One arginine on this target is touched by both chains of the antibody, and it shares its surface with lysines, a glutamate and several aromatic and greasy side chains. What does a binder need in order to suit such a mixed patch? The target is 7,8-dihydroneopterin aldolase from bacteria, an enzyme of folate biosynthesis, and the binder is an antibody Fv made of VH and VL. Everything said here about structure and binding is computed, not measured.

Target sequence: MENIIRIKKATFYGYHGVRSEEQSVGGKFEADVDIYTDFSSAAKKDSLHETIDYHKVYKFLYRMALEQKYYLIESLAIRIADELLINFQTINKVAVRIRKNNPPLGGVVDCVEVEVIKERKDL

Starting design, VH and VL: VH: QVQLVQSGAEVKKPGSSVKVSCRASGGTLRNYVVSWVRQAPGQGLEWMGGIFPLSGRTHYAQKFQGRVTITADASTSTAYMELSSLRSEDTAVYYCARSRPDPQIPNPEWPDELDYWGQGTLVTVSS VL: AIRMTQSPSSVSASVGDRVTITCRASQSIYKSVAWYQQKPGKAPKLLIYSASSLQSGVPSRFSGSGSGTDFTLTISSLQPEDFATYYCQQDWGLVLTFGPGTKVDIK

The predicted pose of the binder on its target:
């Protein structure tokens, strides 16, 4: 059985990007996180202590966003996926999507999105 | 039960430095963030910074950036706080404290709420 | 840094009174608030974590509530040993910030 908890459109200020203005002033980005975990026991018992506390996941993401300031959004996505698996031992698999809205491209594009999918076995 | 034991009171002159130690007994600090919190006489609590001893990762309050250095020896479960360029307003009790453990995040490297506190170390800065 | 304010700065109360202390954060911090009790000459003691969770060994007359920016510590029936200073503290970001404290004195 594959169970999923999704955090959708988490919005953060971070110091990410290749330009010095982005690194010193900070920029806005959005993240989605899909958490693959077994919460069947928690659901049967109606027990918060037997499932992933998604408030703790969100807080972890927030702290990572504040800390990291020199990586491409590709690097940020990979790092988030790795750190979630390392620090939340009951997560089996994650999908992390990072968006940079209104990118400076020459055309009409809403955002650029990077997705990283990582399983515990890939550690 | 873990106890945090700090080094003894110190009297210092302006312009000097002080280094306070904090050692765990009956437990460990090596895989917990250890914070330093000070309290001037009659004043509130002021967080200075913290360290995760295994990695050496530190976080500092902006007010103390450049004057405080927090270090640790994971093998002895001891943390240290050094405050330089002391002024009279640095007269305070300095506490070490350990972040509360979280079963879902066994090795948190960021400070959280503080469940065990040392006894405090009075540092007096006077000429 | 996230600023924490507390109200009132002090309160005079009698044994058996219900005491309410409030804490406000300068931004939304969800439930990332802890409450501490400190008596003169002693280190602070953790009472409440995650806004409303009671720390082990803390009497059930203490309770916490709130989410977002506004948080409350309640002592349902004040006891003689509860005369102390109470601090809120945020742990949402990379640094911790304490409120200025609320002194609870005997009336």
């Amino acid at each position: 059985m594959e169970n999923i908890i999704r955090i959708k459109k988490a919005t953060f200020y971070g110091y990410h990007g290749v330009r010095s203005e982005e690194q010193s002033v900070g920029g806005k980005f959005e993240a989605d996180v899909d958490i693959y975990t077994d919460f069947s026991s928690a659901a049967k018992k109606d027990s918060l202590h037997e499932t992933i506390d998604y408030h703790k996941v969100y807080k972890f993401l927030y702290r990572m966003a504040l800390e990291q300031k020199y990586y491409l959004i590709e690097s940020l996505a990979i790092r988030i996926a790795d750190e979630l698996l390392i620090n939340f031992q009951t997560i089996n698999k994650v999908a992390v999507r990072i968006r940079k809205n209104n990118p400076p491209l020459g055309g009409v594009v809403d955002c650029v999105e990077v997705e990283v999918i990582k399983e515990r076995k890939d550690l | 039960q873990v106890q945090l034991v700090q080094s003894g009171a110190e009297v210092k002159k302006p312009g000097s430095s002080v280094k306070v130690s904090c050692r765990a007994s009956g437990g460990t600090l090596r895989n917990y963030v250890v914070s330093w919190v000070r309290q001037a006489p009659g004043q509130g609590l002021e967080w200075m910074g913290g360290i995760f001893p295994l990695s050496g990762r530190t976080h500092y309050a902006q007010k103390f950036q450049g004057r405080v250095t927090i270090t640790a020896d994971a093998s002895t479960s001891t943390a240290y706080m050094e405050l330089s360029s002391l002024r009279s307003e640095d007269t305070a009790v300095y506490y070490c404290a350990r972040s509360r453990p979280d079963p879902q995040i066994p090795n948190p490297e960021w400070p959280d709420e503080l469940d065990y506190w040392g006894q405090g170390t009075l540092v007096t800065v006077s000429s | 840094a996230i600023r924490m304010t507390q109200s009132p700065s002090s309160v005079s109360a009698s044994v058996g009174d219900r005491v309410t202390i409030t804490c406000r954060a300068s931004q939304s911090i969800y439930k990332s608030v802890a409450w501490y009790q400190q008596k003169p000459g002693k280190a602070p003691k953790l009472l409440i974590y995650s806004a409303s969770s009671l720390q082990s060994g803390v009497p059930s007359r203490f309770s916490g509530s709130g989410s977002g920016t506004d948080f409350t510590l309640t002592i349902s029936s004040l006891q003689p040993e509860d005369f102390a200073t109470y601090y809120c503290q945020q742990d949402w970001g990379l640094v911790l910030t304490f409120g200025p404290g609320t002194k609870v004195d005997i009336k």

The arginine is Arg63. It lies on a helical stretch with Lys59, Tyr62, Leu66 and Glu67, while Thr51, Ile52, Asp53 and Phe88 lie on nearby loops. Residues marked VH or VL belong to the binder, the others to the target; each chain is numbered sequentially. The starting design is the first parent, and a design replaces the parent only if it is predicted to bind better.

Take two substitutions in VL together: Y30F in CDR-L1, which removes a hydroxyl, and L94Y in CDR-L3, which swaps a greasy chain for a larger aromatic one. Does the pair help?

Prediction: this design is predicted to weaken binding, so the parent stays. In the parent, VL Tyr30 lies against His55 and VL Leu94 against Arg63, Leu66 and Glu67. The variant's contacts cannot be read with confidence. The bulk of a tyrosine may suit the Leu94 site poorly, but the pair does not show which change costs more.

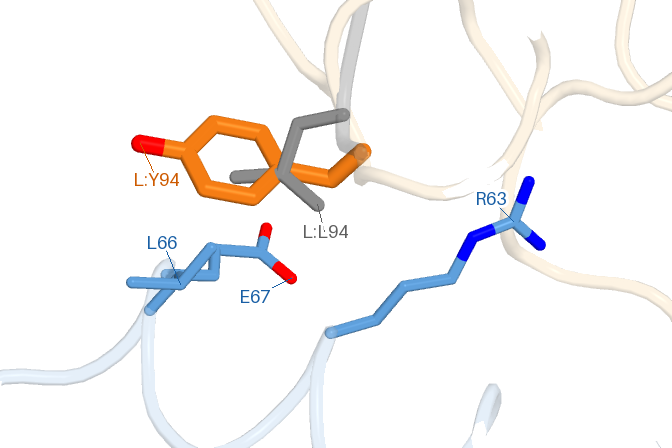
VL L94Y with target residues Arg63, Leu66 and Glu67: the old side chain is gray, the new one orange and the target blue. These views use one predicted model apiece and draw its polar contacts as dashes; the description keeps to bonds found in a majority of the models.

What if VL Ser32, a small polar residue in CDR-L1, becomes a long, positively charged arginine, S32R?

Prediction: predicted affinity is much lower, and the parent is kept. Serine makes only slight contact with Lys59. No reliable set of contacts is available for the arginine, but a likely reason is repulsion between two positive charges.

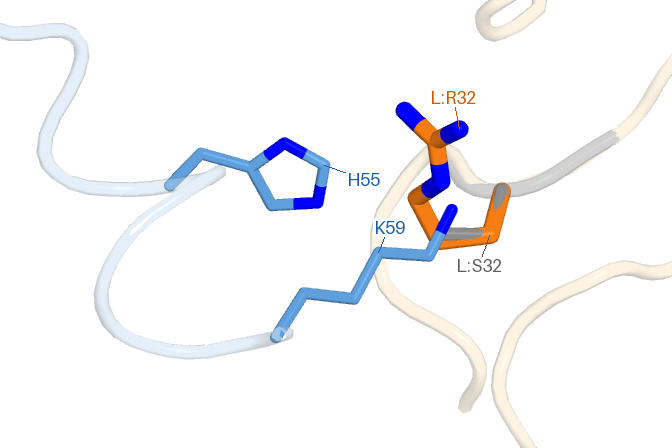
VL S32R laid onto the earlier design's pose, with target residues His55 and Lys59.

Now consider one substitution per chain: D102N in CDR-H3 of VH, which removes a negative charge, and G93F in CDR-L3 of VL, which puts a large ring where there is no side chain. How does the pair fare?

Prediction: the combination is predicted to weaken binding and is not carried forward. VH Asp102 forms a salt bridge with Lys56 in the parent, and the backbone of VL Gly93 hydrogen-bonds to Arg63. The new contacts are unresolved. Asparagine cannot supply the lost charge and phenylalanine adds bulk; either could be responsible.

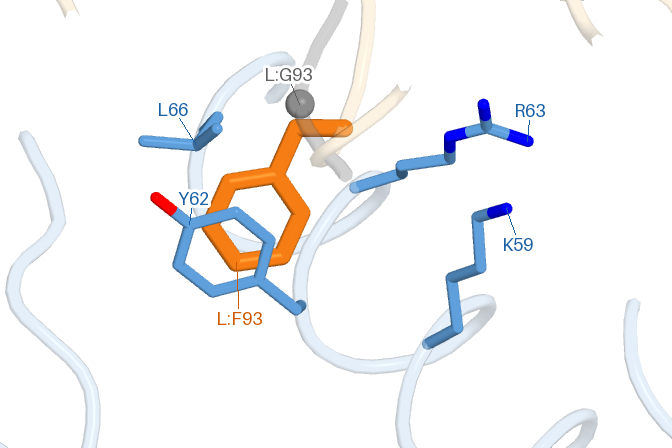
VL G93F laid onto the earlier design's pose, with target residues Lys59, Tyr62, Arg63 and Leu66.

Would a negative charge at that same glycine do any good, given the arginine nearby? The design is VL G93E alone.

Prediction: predicted affinity is lower, and the parent remains. Glycine's contribution is its backbone hydrogen bond to Arg63, and the model does not settle what glutamate does instead. Any side chain here may simply take up room that the glycine leaves free, whatever its charge.

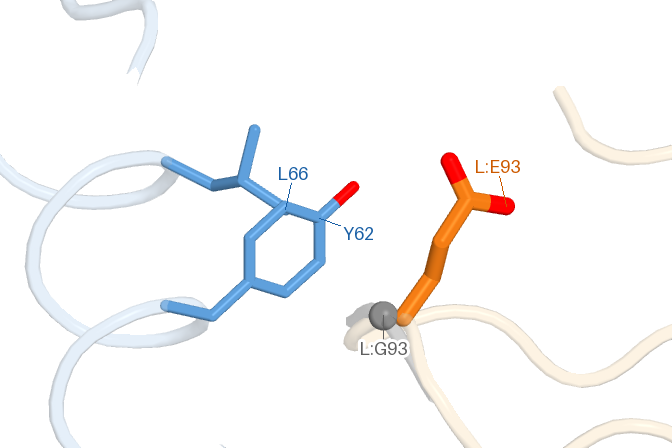
VL G93E laid onto the earlier design's pose, with target residues Tyr62 and Leu66.

VL Gln27 sits in CDR-L1. Is its polar amide worth keeping, or could leucine, about as large but greasy, replace it as Q27L?

Prediction: leucine is predicted to weaken binding, leaving the parent unchanged. The glutamine only grazes Tyr62, and the leucine's position is uncertain. Losing a polar group beside a tyrosine hydroxyl is a plausible cost, though so slight a contact does not fully explain the result.

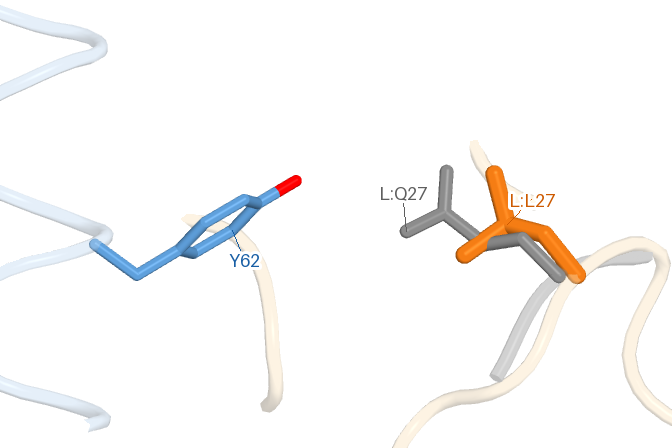
VL Q27L laid onto the earlier design's pose, with target residue Tyr62.

Suppose two positions turn greasy and lose what they had: VH D102L in CDR-H3 gives up an acid, and VL Y30V in CDR-L1 gives up an aromatic ring. What follows?

Prediction: binding is predicted to weaken, and neither substitution is kept. The parent pairs VH Asp102 with Lys56 and rests VL Tyr30 on His55; the variant's own contacts are unclear. Leucine cannot form a salt bridge with lysine, which may matter, but the separate effects remain unknown.

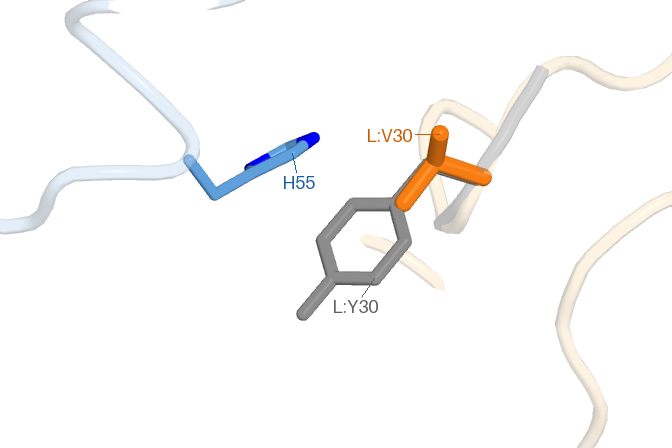
VL Y30V laid onto the earlier design's pose, with target residue His55.

Next, VH Q104K in CDR-H3 exchanges a neutral amide for a charged amine, while VL L94I in CDR-L3 exchanges one greasy residue for another of equal size but different branching. Is this a better pair?

Prediction: predicted affinity is lower for this design, and the parent stands. The side chain of VH Gln104 hydrogen-bonds to the backbone of Thr51 and Asp53 and rests on Ile52, while VL Leu94 covers Arg63, Leu66 and Glu67. How the replacements sit is not clear. Lysine may not reproduce what the amide does, but the fault could also lie with the isoleucine.

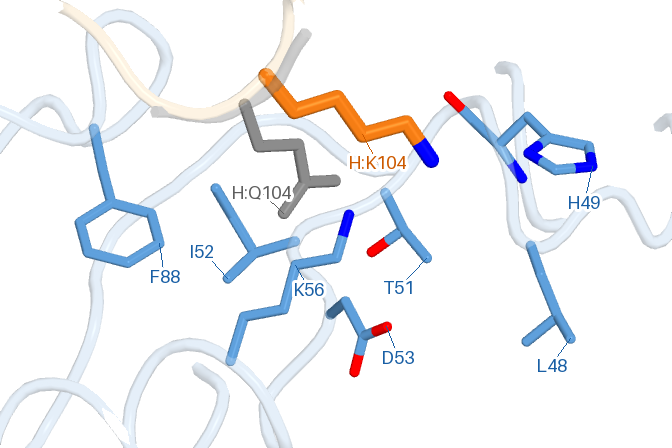
VH Q104K laid onto the earlier design's pose, with target residues Leu48, His49, Thr51, Ile52, Asp53, Lys56 and Phe88.

How much depends on one large aromatic residue? VH W110G, in CDR-H3, strips the side chain away entirely.

Prediction: this substitution is predicted to weaken binding greatly, so the tryptophan stays. It lies across Phe60, Arg63, Met64 and Glu67 and also hydrogen-bonds to Glu67. The variant yields no dependable contacts, but glycine has no side chain with which to replace that broad surface, the likely reason for the loss.

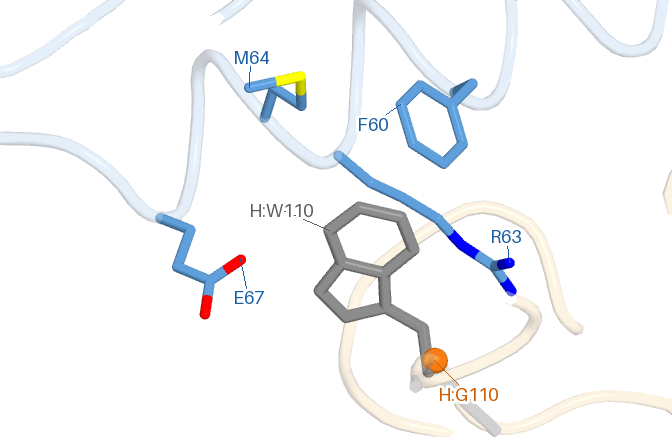
VH W110G laid onto the earlier design's pose, with target residues Phe60, Arg63, Met64 and Glu67.

A gentler trim is VH I105V, also in CDR-H3, which removes a single carbon from a greasy side chain. Does so little matter?

Prediction: it does, and predicted affinity is lower; the parent is retained. VH Ile105 packs against Phe88. Valine's contacts are not confidently placed, but a smaller greasy surface would be expected to cover the phenylalanine less well.

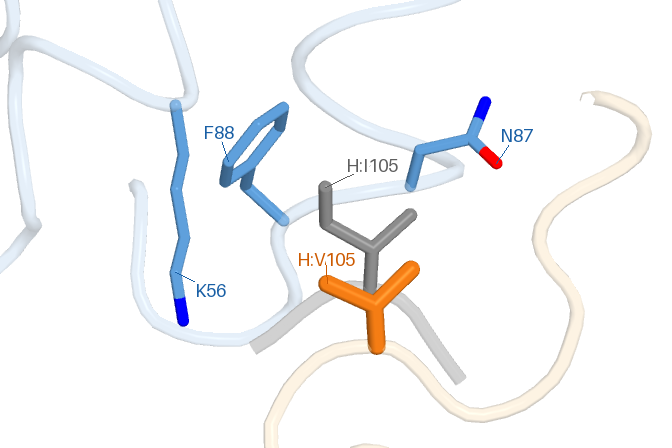
VH I105V laid onto the earlier design's pose, with target residues Lys56, Asn87 and Phe88.

Return to VL Leu94 with one change alone: L94F, a ring without tyrosine's hydroxyl. Is an aromatic welcome here?

Prediction: phenylalanine is predicted to weaken binding, and leucine keeps its place. Leucine's contacts with Arg63, Leu66 and Glu67 are clear in the parent, whereas those of the ring are not. Since this substitution stands alone, the loss belongs to it; the ring's size and shape may fit poorly.

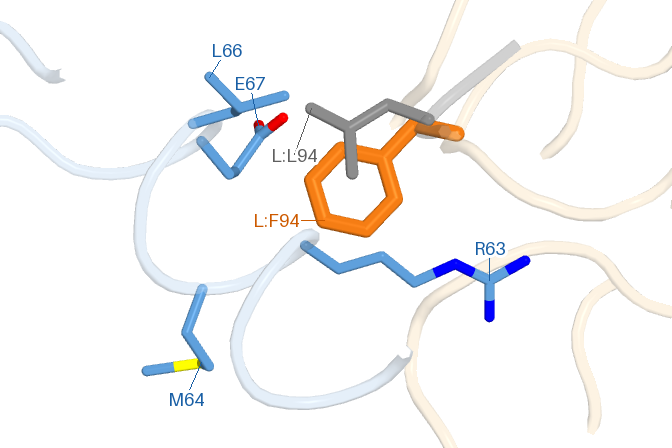
VL L94F with target residues Arg63, Met64, Leu66 and Glu67.

Now pair VL Y30F with VH Y32H, a change in CDR-H1 from a phenol to an imidazole. Which way does this design go?

Prediction: it is predicted to strengthen binding, and both substitutions enter the new parent. VL Phe30 still lies against His55, so the ring's contact survives the loss of the hydroxyl. VH residue 32 has no steady contact with the target before or after, while VH Gln104 gains packing on Asp53. The contacts do not say which substitution brings the gain.

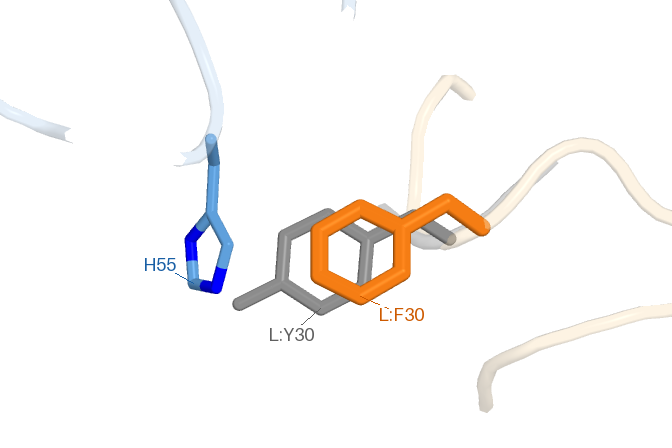
VL Y30F with target residue His55.

In this new parent, VH Pro106 lies in CDR-H3. What happens when the rigid proline becomes a flexible, charged lysine, P106K?

Prediction: predicted affinity is much higher, and P106K is carried forward. Proline packs on Gln89; lysine packs on Asn87 and forms hydrogen bonds with it, backbone to backbone. The backbone of neighboring VH Asn107 also gains a hydrogen bond to Asn87. Packing of VH Gln104 on Asp53 and a hydrogen bond from VL Gln27 to Tyr62 are lost. The likely reason for the gain is that lysine lacks proline's restriction on backbone hydrogen bonding.

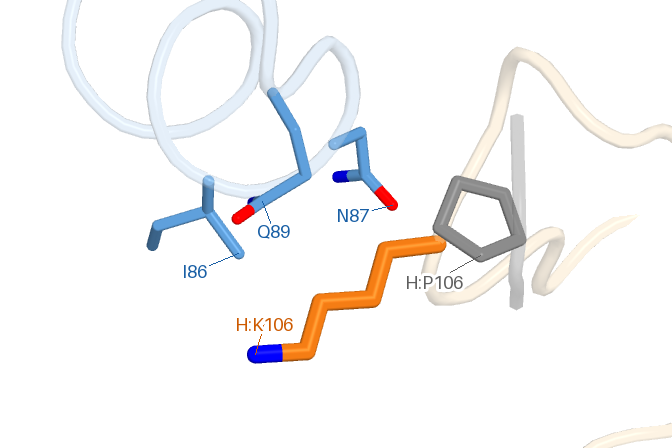
VH P106K with target residues Ile86, Asn87 and Gln89.

Two more VH substitutions come together: R57K in CDR-H2, which preserves positive charge, and N107Y in CDR-H3, which replaces a small amide with a large aromatic. Do they add anything?

Prediction: the pair is predicted to strengthen binding, and becomes part of the parent. VH Lys57 keeps the salt bridge with Glu67 that arginine made. VH Tyr107 keeps the backbone hydrogen bond to Asn87 and adds packing on Ile86. That added greasy contact may explain the gain, though the two effects are not separated.

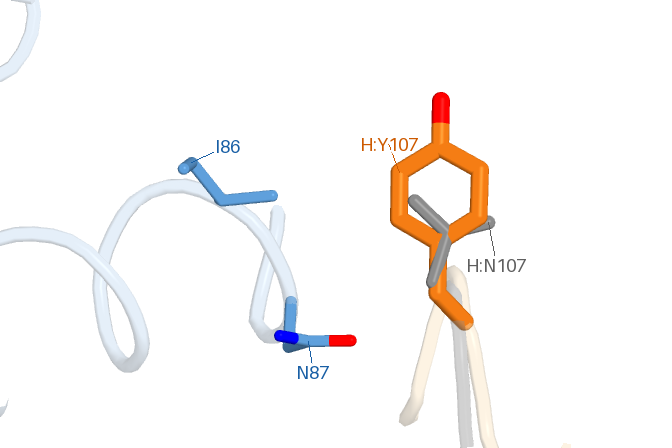
VH N107Y with target residues Ile86 and Asn87.

Finally, CDR-H3 takes D102E, the same charge on a longer chain, together with I105P, a rigid ring in place of a branched greasy chain. Can the loop accept both?

Prediction: the design is predicted to weaken binding greatly, so the parent survives. VH Glu102 retains the salt bridge with Lys56 but not the packing. VH Pro105 makes only slight contact with Gln89, where isoleucine covered Asn87 and Phe88. VH Gln104 loses its hydrogen bonds to the backbone of Thr51 and Asp53, and VL Ser32 exchanges its hydrogen bond to Lys59 for one to His55. Proline's rigidity may disturb the loop, but the pair leaves the blame unassigned.

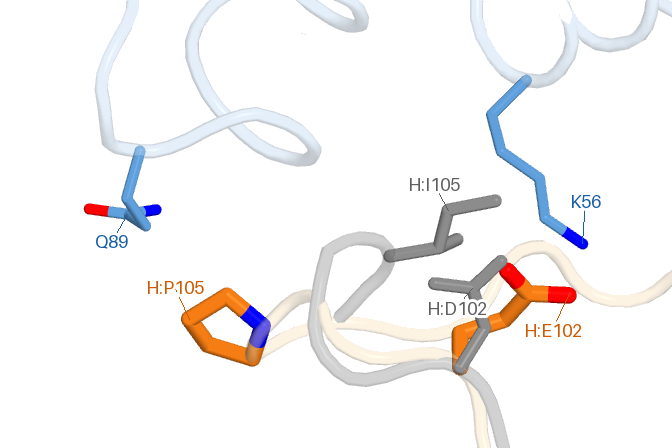
VH I105P and D102E, with the old binder laid onto the new pose and target residues Lys56 and Gln89.

The best design overall is therefore the last parent, with VH Y32H, R57K, P106K and N107Y and VL Y30F. Its predicted affinity is much higher than that of the starting design, and its modelled interface is confident.

Final design, VH and VL: VH: QVQLVQSGAEVKKPGSSVKVSCRASGGTLRNHVVSWVRQAPGQGLEWMGGIFPLSGKTHYAQKFQGRVTITADASTSTAYMELSSLRSEDTAVYYCARSRPDPQIKYPEWPDELDYWGQGTLVTVSS VL: AIRMTQSPSSVSASVGDRVTITCRASQSIFKSVAWYQQKPGKAPKLLIYSASSLQSGVPSRFSGSGSGTDFTLTISSLQPEDFATYYCQQDWGLVLTFGPGTKVDIK

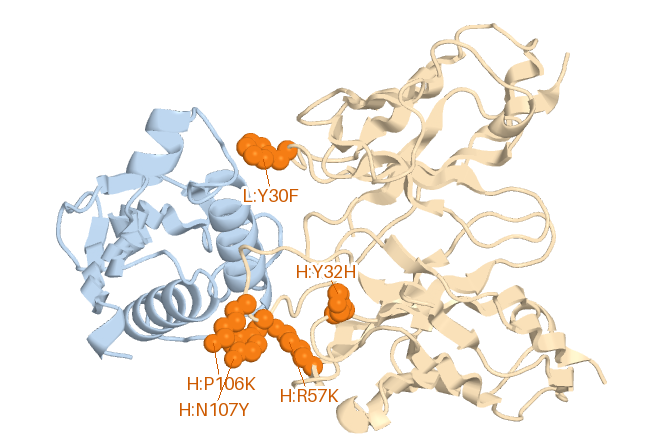
The whole final complex, with the target pale blue, the binder pale orange and the side chains that differ from the start as orange spheres.

What does this target want from a binder? The predictions favor a large aromatic at VH 110, across Phe60, Arg63, Met64 and Glu67, and a full-sized greasy residue at VH 105, against Phe88; trimming either one alone is predicted to cost affinity. At VH 106, lysine is strongly preferred to proline, apparently for the backbone hydrogen bonds with Asn87.

Charge should answer charge. The final model sets VH Asp112 against Lys59 and Arg63, VL Asp91 against Lys59, VH Asp102 against Lys56, and VH Lys57 against Glu67. Adding positive charge at VL 32, near Lys59, is best avoided. At VH 102 every replacement was tested with a partner, so the case for aspartate is suggestive only. The same caution covers glutamine at VH 104 and tyrosine at VH 107.

In VL, the predictions favor leucine at 94 over phenylalanine, glycine at 93 over glutamate, and a polar glutamine at 27 over leucine. An aromatic at VL 30 suits His55, and phenylalanine serves there in the best design, though its own share of the gain is unknown.